An arginine on a helix near the C-terminus stood out in the largely nonpolar site on the target, a bacterial co-chaperone DjlA N-terminal domain-containing protein. The site was mostly helical and rich in leucine, valine and alanine, and the binder was a nanobody (VHH). All structures and changes in binding described here were computed, and none was measured experimentally.

Target sequence: MNEQTSAIIRALVPVAWADGEFADKEREVLDALLDAYEATEEEKAALRDYAKEKRTLDDINLQDLSAADRRVLLQLAVLVSFADGEQHAAESKLLSELVTKLKIPADEAKSVMAEAEARAKKNLKLL

Starting nanobody: EVQLVESGGGVVQPGGSLRLSCAASGFIFRDYVLYWYRQAAGIERELIASISSGGTTNYVDSVKGRFTISRDNSENTMYLQMNSLRAEDTGLYYCTALKEALALFLDLGFPYWGQGTLVTVSS

Computed backbone of the complex, before any changes:
Amino acid sequence: MNEQTSAIIRALVPVAWADGEFADKEREVLDALLDAYEATEEEKAALRDYAKEKRTLDDINLQDLSAADRRVLLQLAVLVSFADGEQHAAESKLLSELVTKLKIPADEAKSVMAEAEARAKKNLKLL
Amino acid sequence: EVQLVESGGGVVQPGGSLRLSCAASGFIFRDYVLYWYRQAAGIERELIASISSGGTTNYVDSVKGRFTISRDNSENTMYLQMNSLRAEDTGLYYCTALKEALALFLDLGFPYWGQGTLVTVSS
Repeated sequence: MNEQTSAIIRALVPVAWADGEFADKEREVLDALLDAYEATEEEKAALRDYAKEKRTLDDINLQDLSAADRRVLLQLAVLVSFADGEQHAAESKLLSELVTKLKIPADEAKSVMAEAEARAKKNLKLL
Repeated sequence: EVQLVESGGGVVQPGGSLRLSCAASGFIFRDYVLYWYRQAAGIERELIASISSGGTTNYVDSVKGRFTISRDNSENTMYLQMNSLRAEDTGLYYCTALKEALALFLDLGFPYWGQGTLVTVSS
């Protein structure tokens, strides 16, 4: 797994924790992403250890994320928020806080989130 | 090693039929959502049909009623039955698969594509 992908997936852990707990569905998504990007057993263990403790959005290391990486992270965060079947007001507030943390311009963030929401709704219909 | 191998393409006349196969190995087939894509010359790959792990099928409007996707979990094989073929159905046909947990992430992290199987519909 390359360093850029690793940094993005690691940053999803604070996003998954942001509602005060790390749900089983979100764990399944993270495990499946690690498998899809061919993470080693050592890389998987490191991410699982990192995820054992509650994290906040302040734990995201912006120096590891390019501007493009931050847009990808926002896209993934939207998709993860749909993994439990429905986006809630608390998750919408979380995504707004993430946009601020990642320093993404508001118009670009709106476009990224709208495209990710459309993707999530389209792909749910295929299930 | 994950592998997906398409077969069954060929040359047919308009109105003809073909059955495509996608043979899979290297993963627990029954847990995956399976997809057929096609690519006409000069156009990006487009999703045309899908079948979920539970057997739910979906089709784009242009193939609905003419194409039928199916899966045989005992043979680790997915099929696309293509009837009433038209010239615009000409292209390379690809299969791919995602674990169901990643289904929302379709088109973001497709690790595995085959070489495709060519379908040519000409008079």

Residues were numbered sequentially along each chain, without an antibody numbering scheme. In the starting model, CDR3 supplied most of the interface. Binder L102, L104 and F105 lay against nonpolar target side chains, while the loop backbone formed hydrogen bonds with the target arginine, R119, and with N123. CDR2 met the target's C-terminal residues.

## Mutant 1: N58Q and L106V

The replacements N58Q in CDR2 and L106V in CDR3 together reduced predicted binding. Binder N58 had hydrogen-bonded to the backbone of target K125 and L126 and rested against L126, while the backbone of binder L106 had bonded to target R119. The mutant could not be placed reliably on the target. A longer amide might have misaligned the CDR2 bonds, or a β-branched valine might have strained CDR3, but the two effects were not separated.

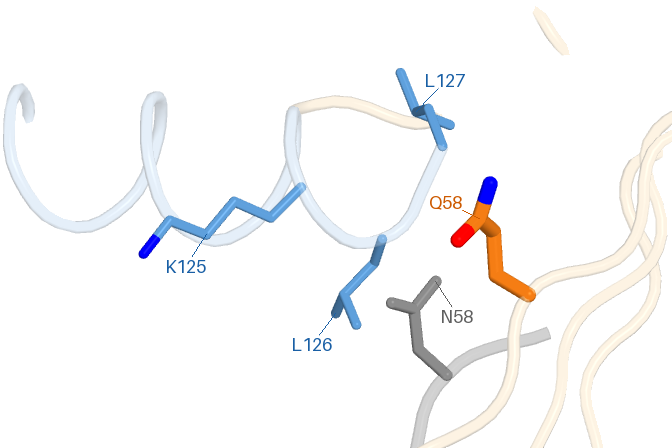
Binder replacement N58Q beside target K125, L126 and L127, with the old side chain in gray, the new one in orange and target residues in blue. In every panel, a dashed line is a polar contact in that particular model; only those that persist from model to model count as bonds in the text.

## Mutant 2: D107S

With D107S in CDR3, predicted binding was greatly reduced relative to the starting design. Binder D107 had only grazed target R119, yet the serine mutant had no dependable binding geometry. So marginal a contact did not explain the loss, which may instead have reflected a change in loop shape.

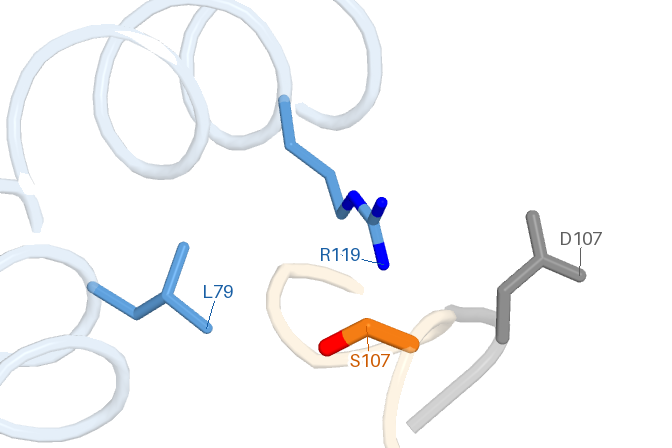
Binder replacement D107S with target L79 and R119.

## Mutant 3: L106E

L106E, also made in the starting design, sharply reduced predicted binding. Binder L106 had engaged target R119 through its backbone, and no trustworthy complex emerged with glutamate. An acid might seem a natural partner for a nearby arginine, but that bond did not involve the side chain. Leucine may have helped hold the backbone in position.

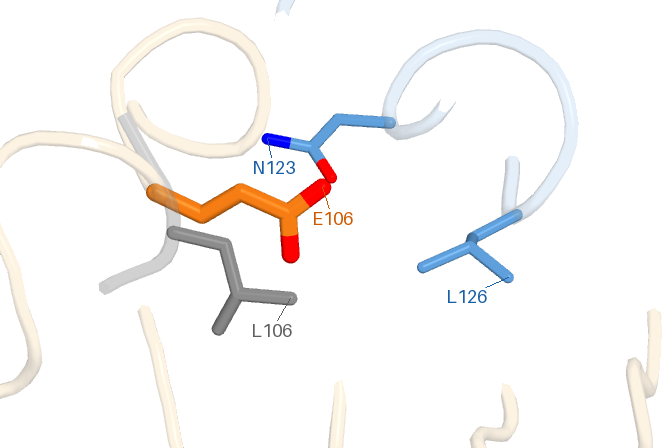
Binder replacement L106E, laid onto the earlier design's pose, with target N123 and L126.

## Mutant 4: D107G

The CDR3 replacement D107G improved predicted binding, and this mutant became the best design so far. Like aspartate, glycine made only glancing contact with target R119. The gains lay elsewhere in the loop, where binder A101 now met target V29 and the backbone of binder L106 added a hydrogen bond to target N123.

Serine had also removed the charge and had fared poorly, so neutralization alone was an unlikely cause. Glycine can adopt backbone angles that are costly for other residues, and it plausibly let its neighbours settle against the target. D107G was carried forward.

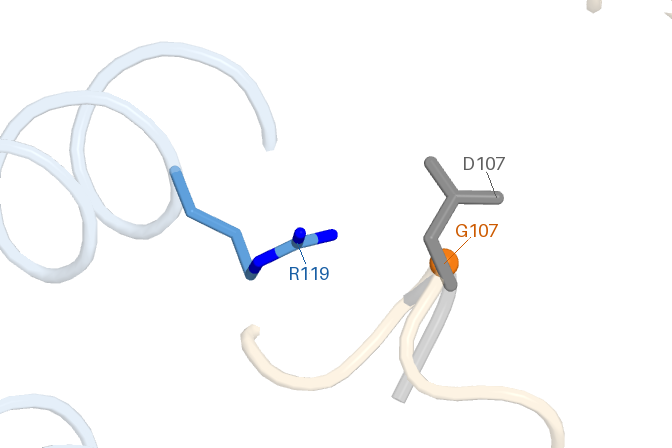
Binder replacement D107G with target R119.

## Mutant 5: L106R

Adding L106R to the D107G design reduced predicted binding. Binder R106 kept the backbone bonds to target R119 and N123, and its side chain lay against N123 and hydrogen-bonded to it. Binder S50 also gained a bond to the backbone of target L126, and binder L108 reached target Q75. However, the new positive charge sat close to target K122. Repulsion, together with the loss of leucine, may have outweighed the added contacts.

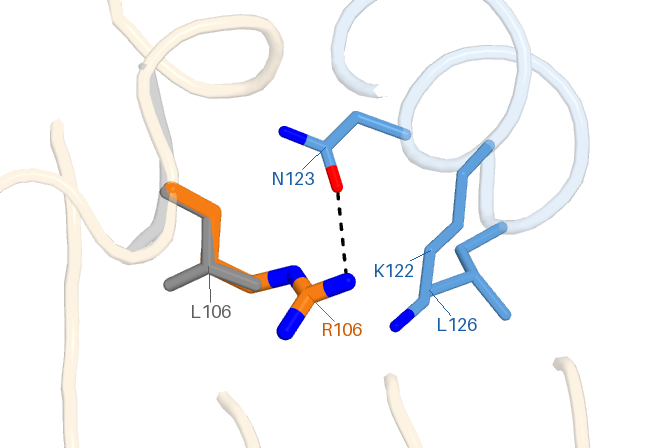
Binder replacement L106R with target K122, N123 and L126.

## Mutant 6: I28T

After the CDR1 replacement I28T, predicted binding was essentially unchanged. Neither isoleucine nor threonine made persistent contact with the target, consistent with a position outside the interface. The replacement was not retained.

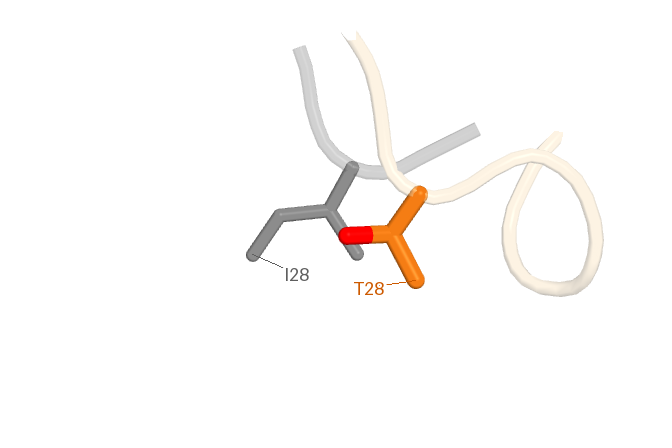
Binder replacement I28T, with no target residue near enough to be drawn.

## Mutant 7: K99N and F105M

Combining K99N and F105M in CDR3 greatly reduced predicted binding. In the best design so far, binder K99 lay against target A32, and binder F105 occupied a hydrophobic patch formed by target V29, L33, L76 and L79. The mutant's position on the target was uncertain. Flexible methionine may have filled this patch less well than a rigid aromatic ring, although shortening the lysine could also have contributed.

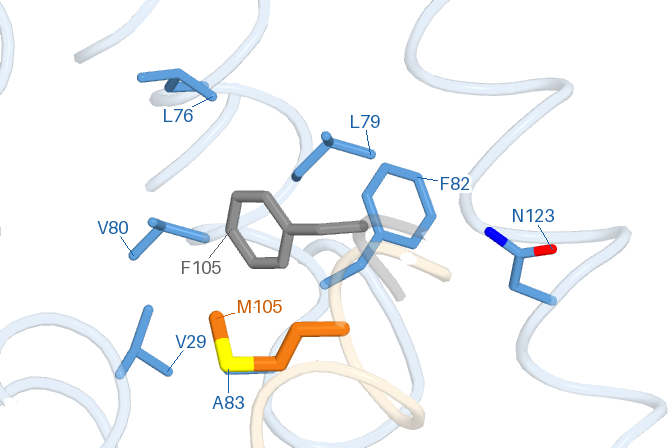
Binder replacement F105M, laid onto the earlier design's pose, with target residues including V29, L76, L79 and V80.

## Mutant 8: L104W

L104W in CDR3 left predicted binding markedly reduced. Binder L104 had nestled among target F82, N123 and L124, with its backbone hydrogen-bonded to N123. No reliable arrangement was found with tryptophan. The indole was probably too bulky for a space that suited leucine, and displacing the residue would have put its backbone bond at risk as well.

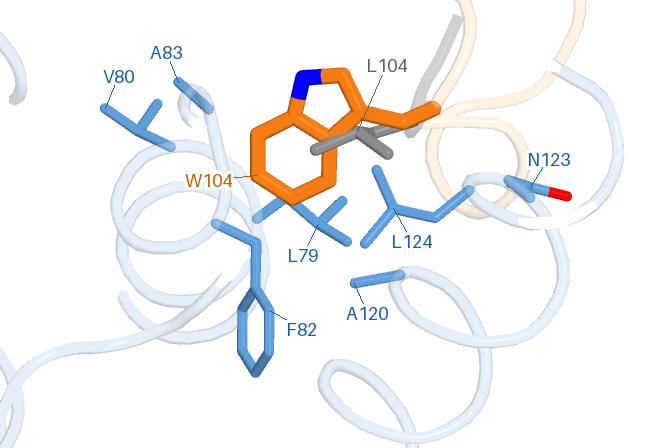
Binder replacement L104W, laid onto the earlier design's pose, with target residues including F82, A120, N123 and L124.

## Mutant 9: V33I and F105M

When V33I in CDR1 accompanied F105M, predicted binding was greatly reduced. Binder V33 had only brushed target L127, whereas binder F105 had been well seated in the hydrophobic patch. The mutant gave no convincing complex. Two large losses sharing F105M cast suspicion on the methionine, but it was never tested alone.

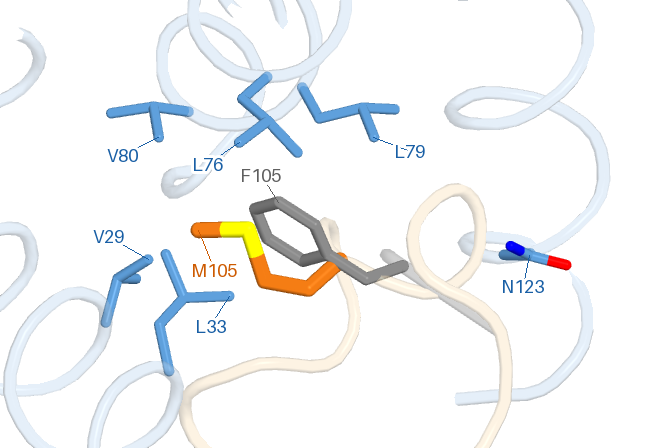
Binder replacement F105M, laid onto the earlier design's pose, with target residues including V29, L33, L76 and L79.

## Mutant 10: V33T and N58D

The pair V33T and N58D strongly reduced predicted binding. Binder V33 had lain at the edge of target L127, and binder N58 had contacted target L126 and hydrogen-bonded to its backbone. The new contacts could not be assigned with confidence. Aspartate lacks the donor group of asparagine and would bring a negative charge near the target's C-terminus, either of which might have been unfavorable. An effect of the more polar threonine was not excluded.

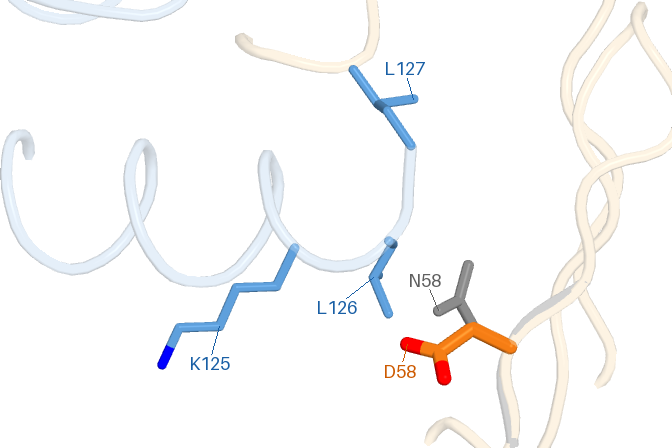
Binder replacement N58D, laid onto the earlier design's pose, with target K125, L126 and L127.

## Mutant 11: L102R and F105Y

With L102R and F105Y in CDR3, predicted binding was much reduced. Binder L102 had covered target A32 and L33, adjoining the patch held by binder F105. Modelling did not yield a credible placement for the mutant. Both replacements brought polar groups to a nonpolar surface, and the cost of burying either the guanidinium or the hydroxyl could have accounted for the result.

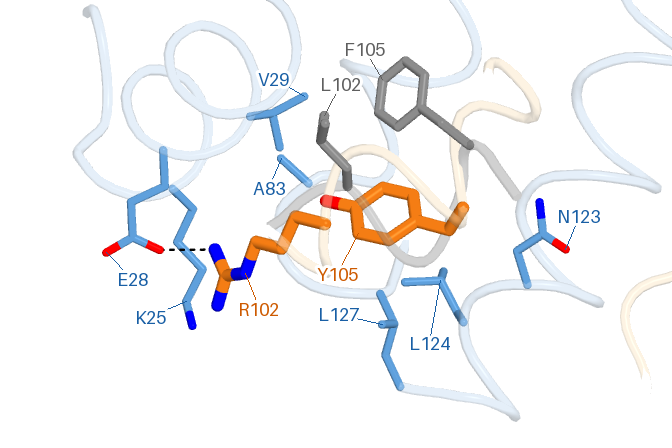
Binder replacements F105Y and L102R with target residues including E28, V29, N123 and L124.

## Mutant 12: A103P and F110L

A103P and F110L, both in CDR3, reduced predicted binding by a wide margin. Binder A103 had touched target L127, and binder F110 had rested on target A36 and Y37. How the mutant would sit remained unresolved. Proline may have constrained the backbone just before binder L104, or leucine may have covered the target's alanine and tyrosine less fully than phenylalanine.

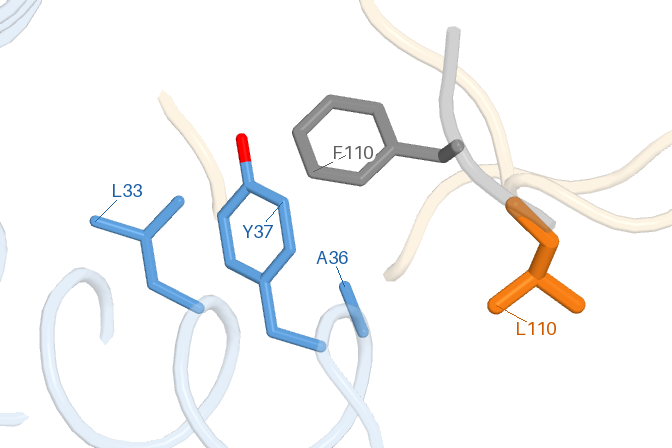
Binder replacement F110L, laid onto the earlier design's pose, with target L33, A36 and Y37.

## Mutant 13: A101K and F105L

The CDR3 mutant carrying A101K and F105L showed greatly reduced predicted binding. Binder A101 had fitted against target E28 and V29, and binder F105 had shared V29 as a partner. No well-defined complex was obtained, so there was no evidence that lysine paired with target E28. Crowding by lysine and incomplete filling of the hydrophobic patch by leucine were both possible causes.

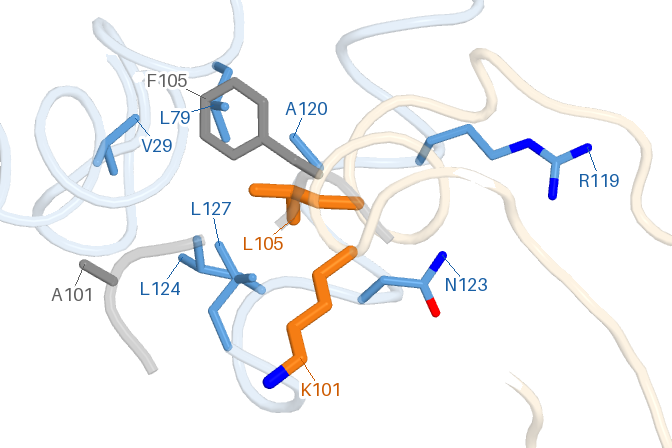
Binder replacements F105L and A101K with target residues including V29, L79, R119 and N123.

## Mutant 14: L106S

L106S on its own severely reduced predicted binding. The backbone of binder L106 had bonded to target R119 and N123, whereas the serine mutant lacked a reliable placement. Acidic, basic and small polar side chains had now each fared worse than leucine. This suggested that its nonpolar bulk supported the loop conformation that presented the backbone to the target.

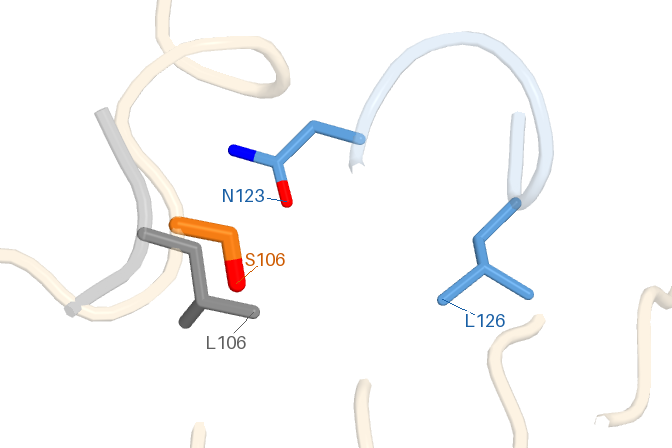
Binder replacement L106S with target N123 and L126.

## Mutant 15: R30S and P111D

Together, R30S in CDR1 and P111D in CDR3 greatly improved predicted binding, and both were kept. Binder position 30 had no lasting target contact before or after, and the faint contact of binder P111 with target A36 disappeared with aspartate. Elsewhere, binder L106 gained packing against target N123 and binder L108 against target Q75, while binder A101 lost target V29.

Direct contacts at the replaced positions did not explain the gain. Removing proline may have let CDR3 reseat, or the binder's more negative net charge may have helped. Neither replacement could be credited individually.

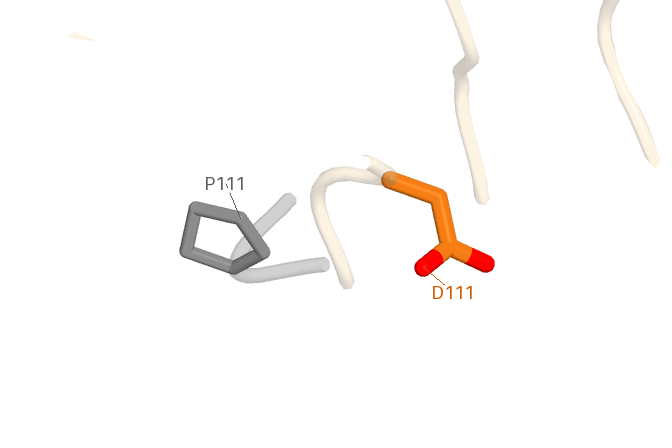
Binder replacement P111D, with the old binder laid onto the new pose and no target residue near enough to be drawn.

## Final design and preferences of the site

The best design overall carried R30S, D107G and P111D. Its predicted binding was greatly improved over the start, and its interface was modelled with moderate confidence.

Final nanobody: EVQLVESGGGVVQPGGSLRLSCAASGFIFSDYVLYWYRQAAGIERELIASISSGGTTNYVDSVKGRFTISRDNSENTMYLQMNSLRAEDTGLYYCTALKEALALFLGLGFDYWGQGTLVTVSS

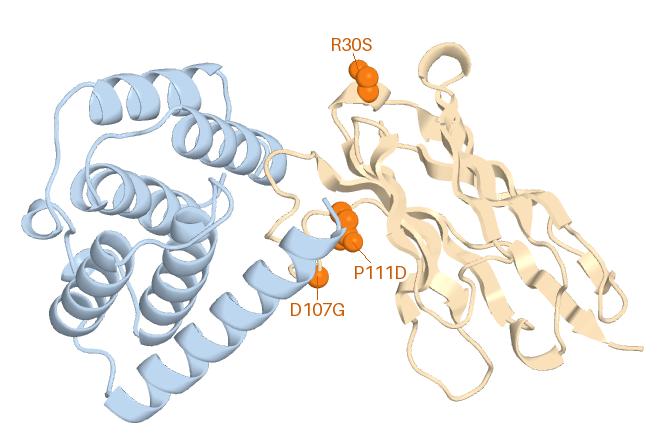
The whole final complex, with the target in pale blue, the binder in pale orange and side chains that differ from the start as orange spheres.

The predictions favored a hydrophobic CDR3 with closely matched side-chain sizes. Binder F105 presented an aromatic ring to target V29, L33, L76 and L79, and binder L104 fitted among target F82, N123 and L124. Binder L102 and F110 extended this surface over target A32, L33, A36 and Y37, with small alanines at binder positions 101 and 103. Polar anchors ran from the backbone of binder L104 and L106 to target N123, from that of L106 to target R119, and from binder N58 to the backbone of target L126. Binder K99 formed a salt bridge with target D35 in the final model.

Single replacements argued against tryptophan at binder position 104, charged or small polar residues at 106, and serine at 107. Every mutant that altered binder F105 or N58 also lost ground, although always with a second replacement present. Overall, the predictions favored keeping the nonpolar contact residues and polar anchors intact and varying positions with little direct contact, with glycine at binder position 107 and the combination of serine at 30 and aspartate at 111.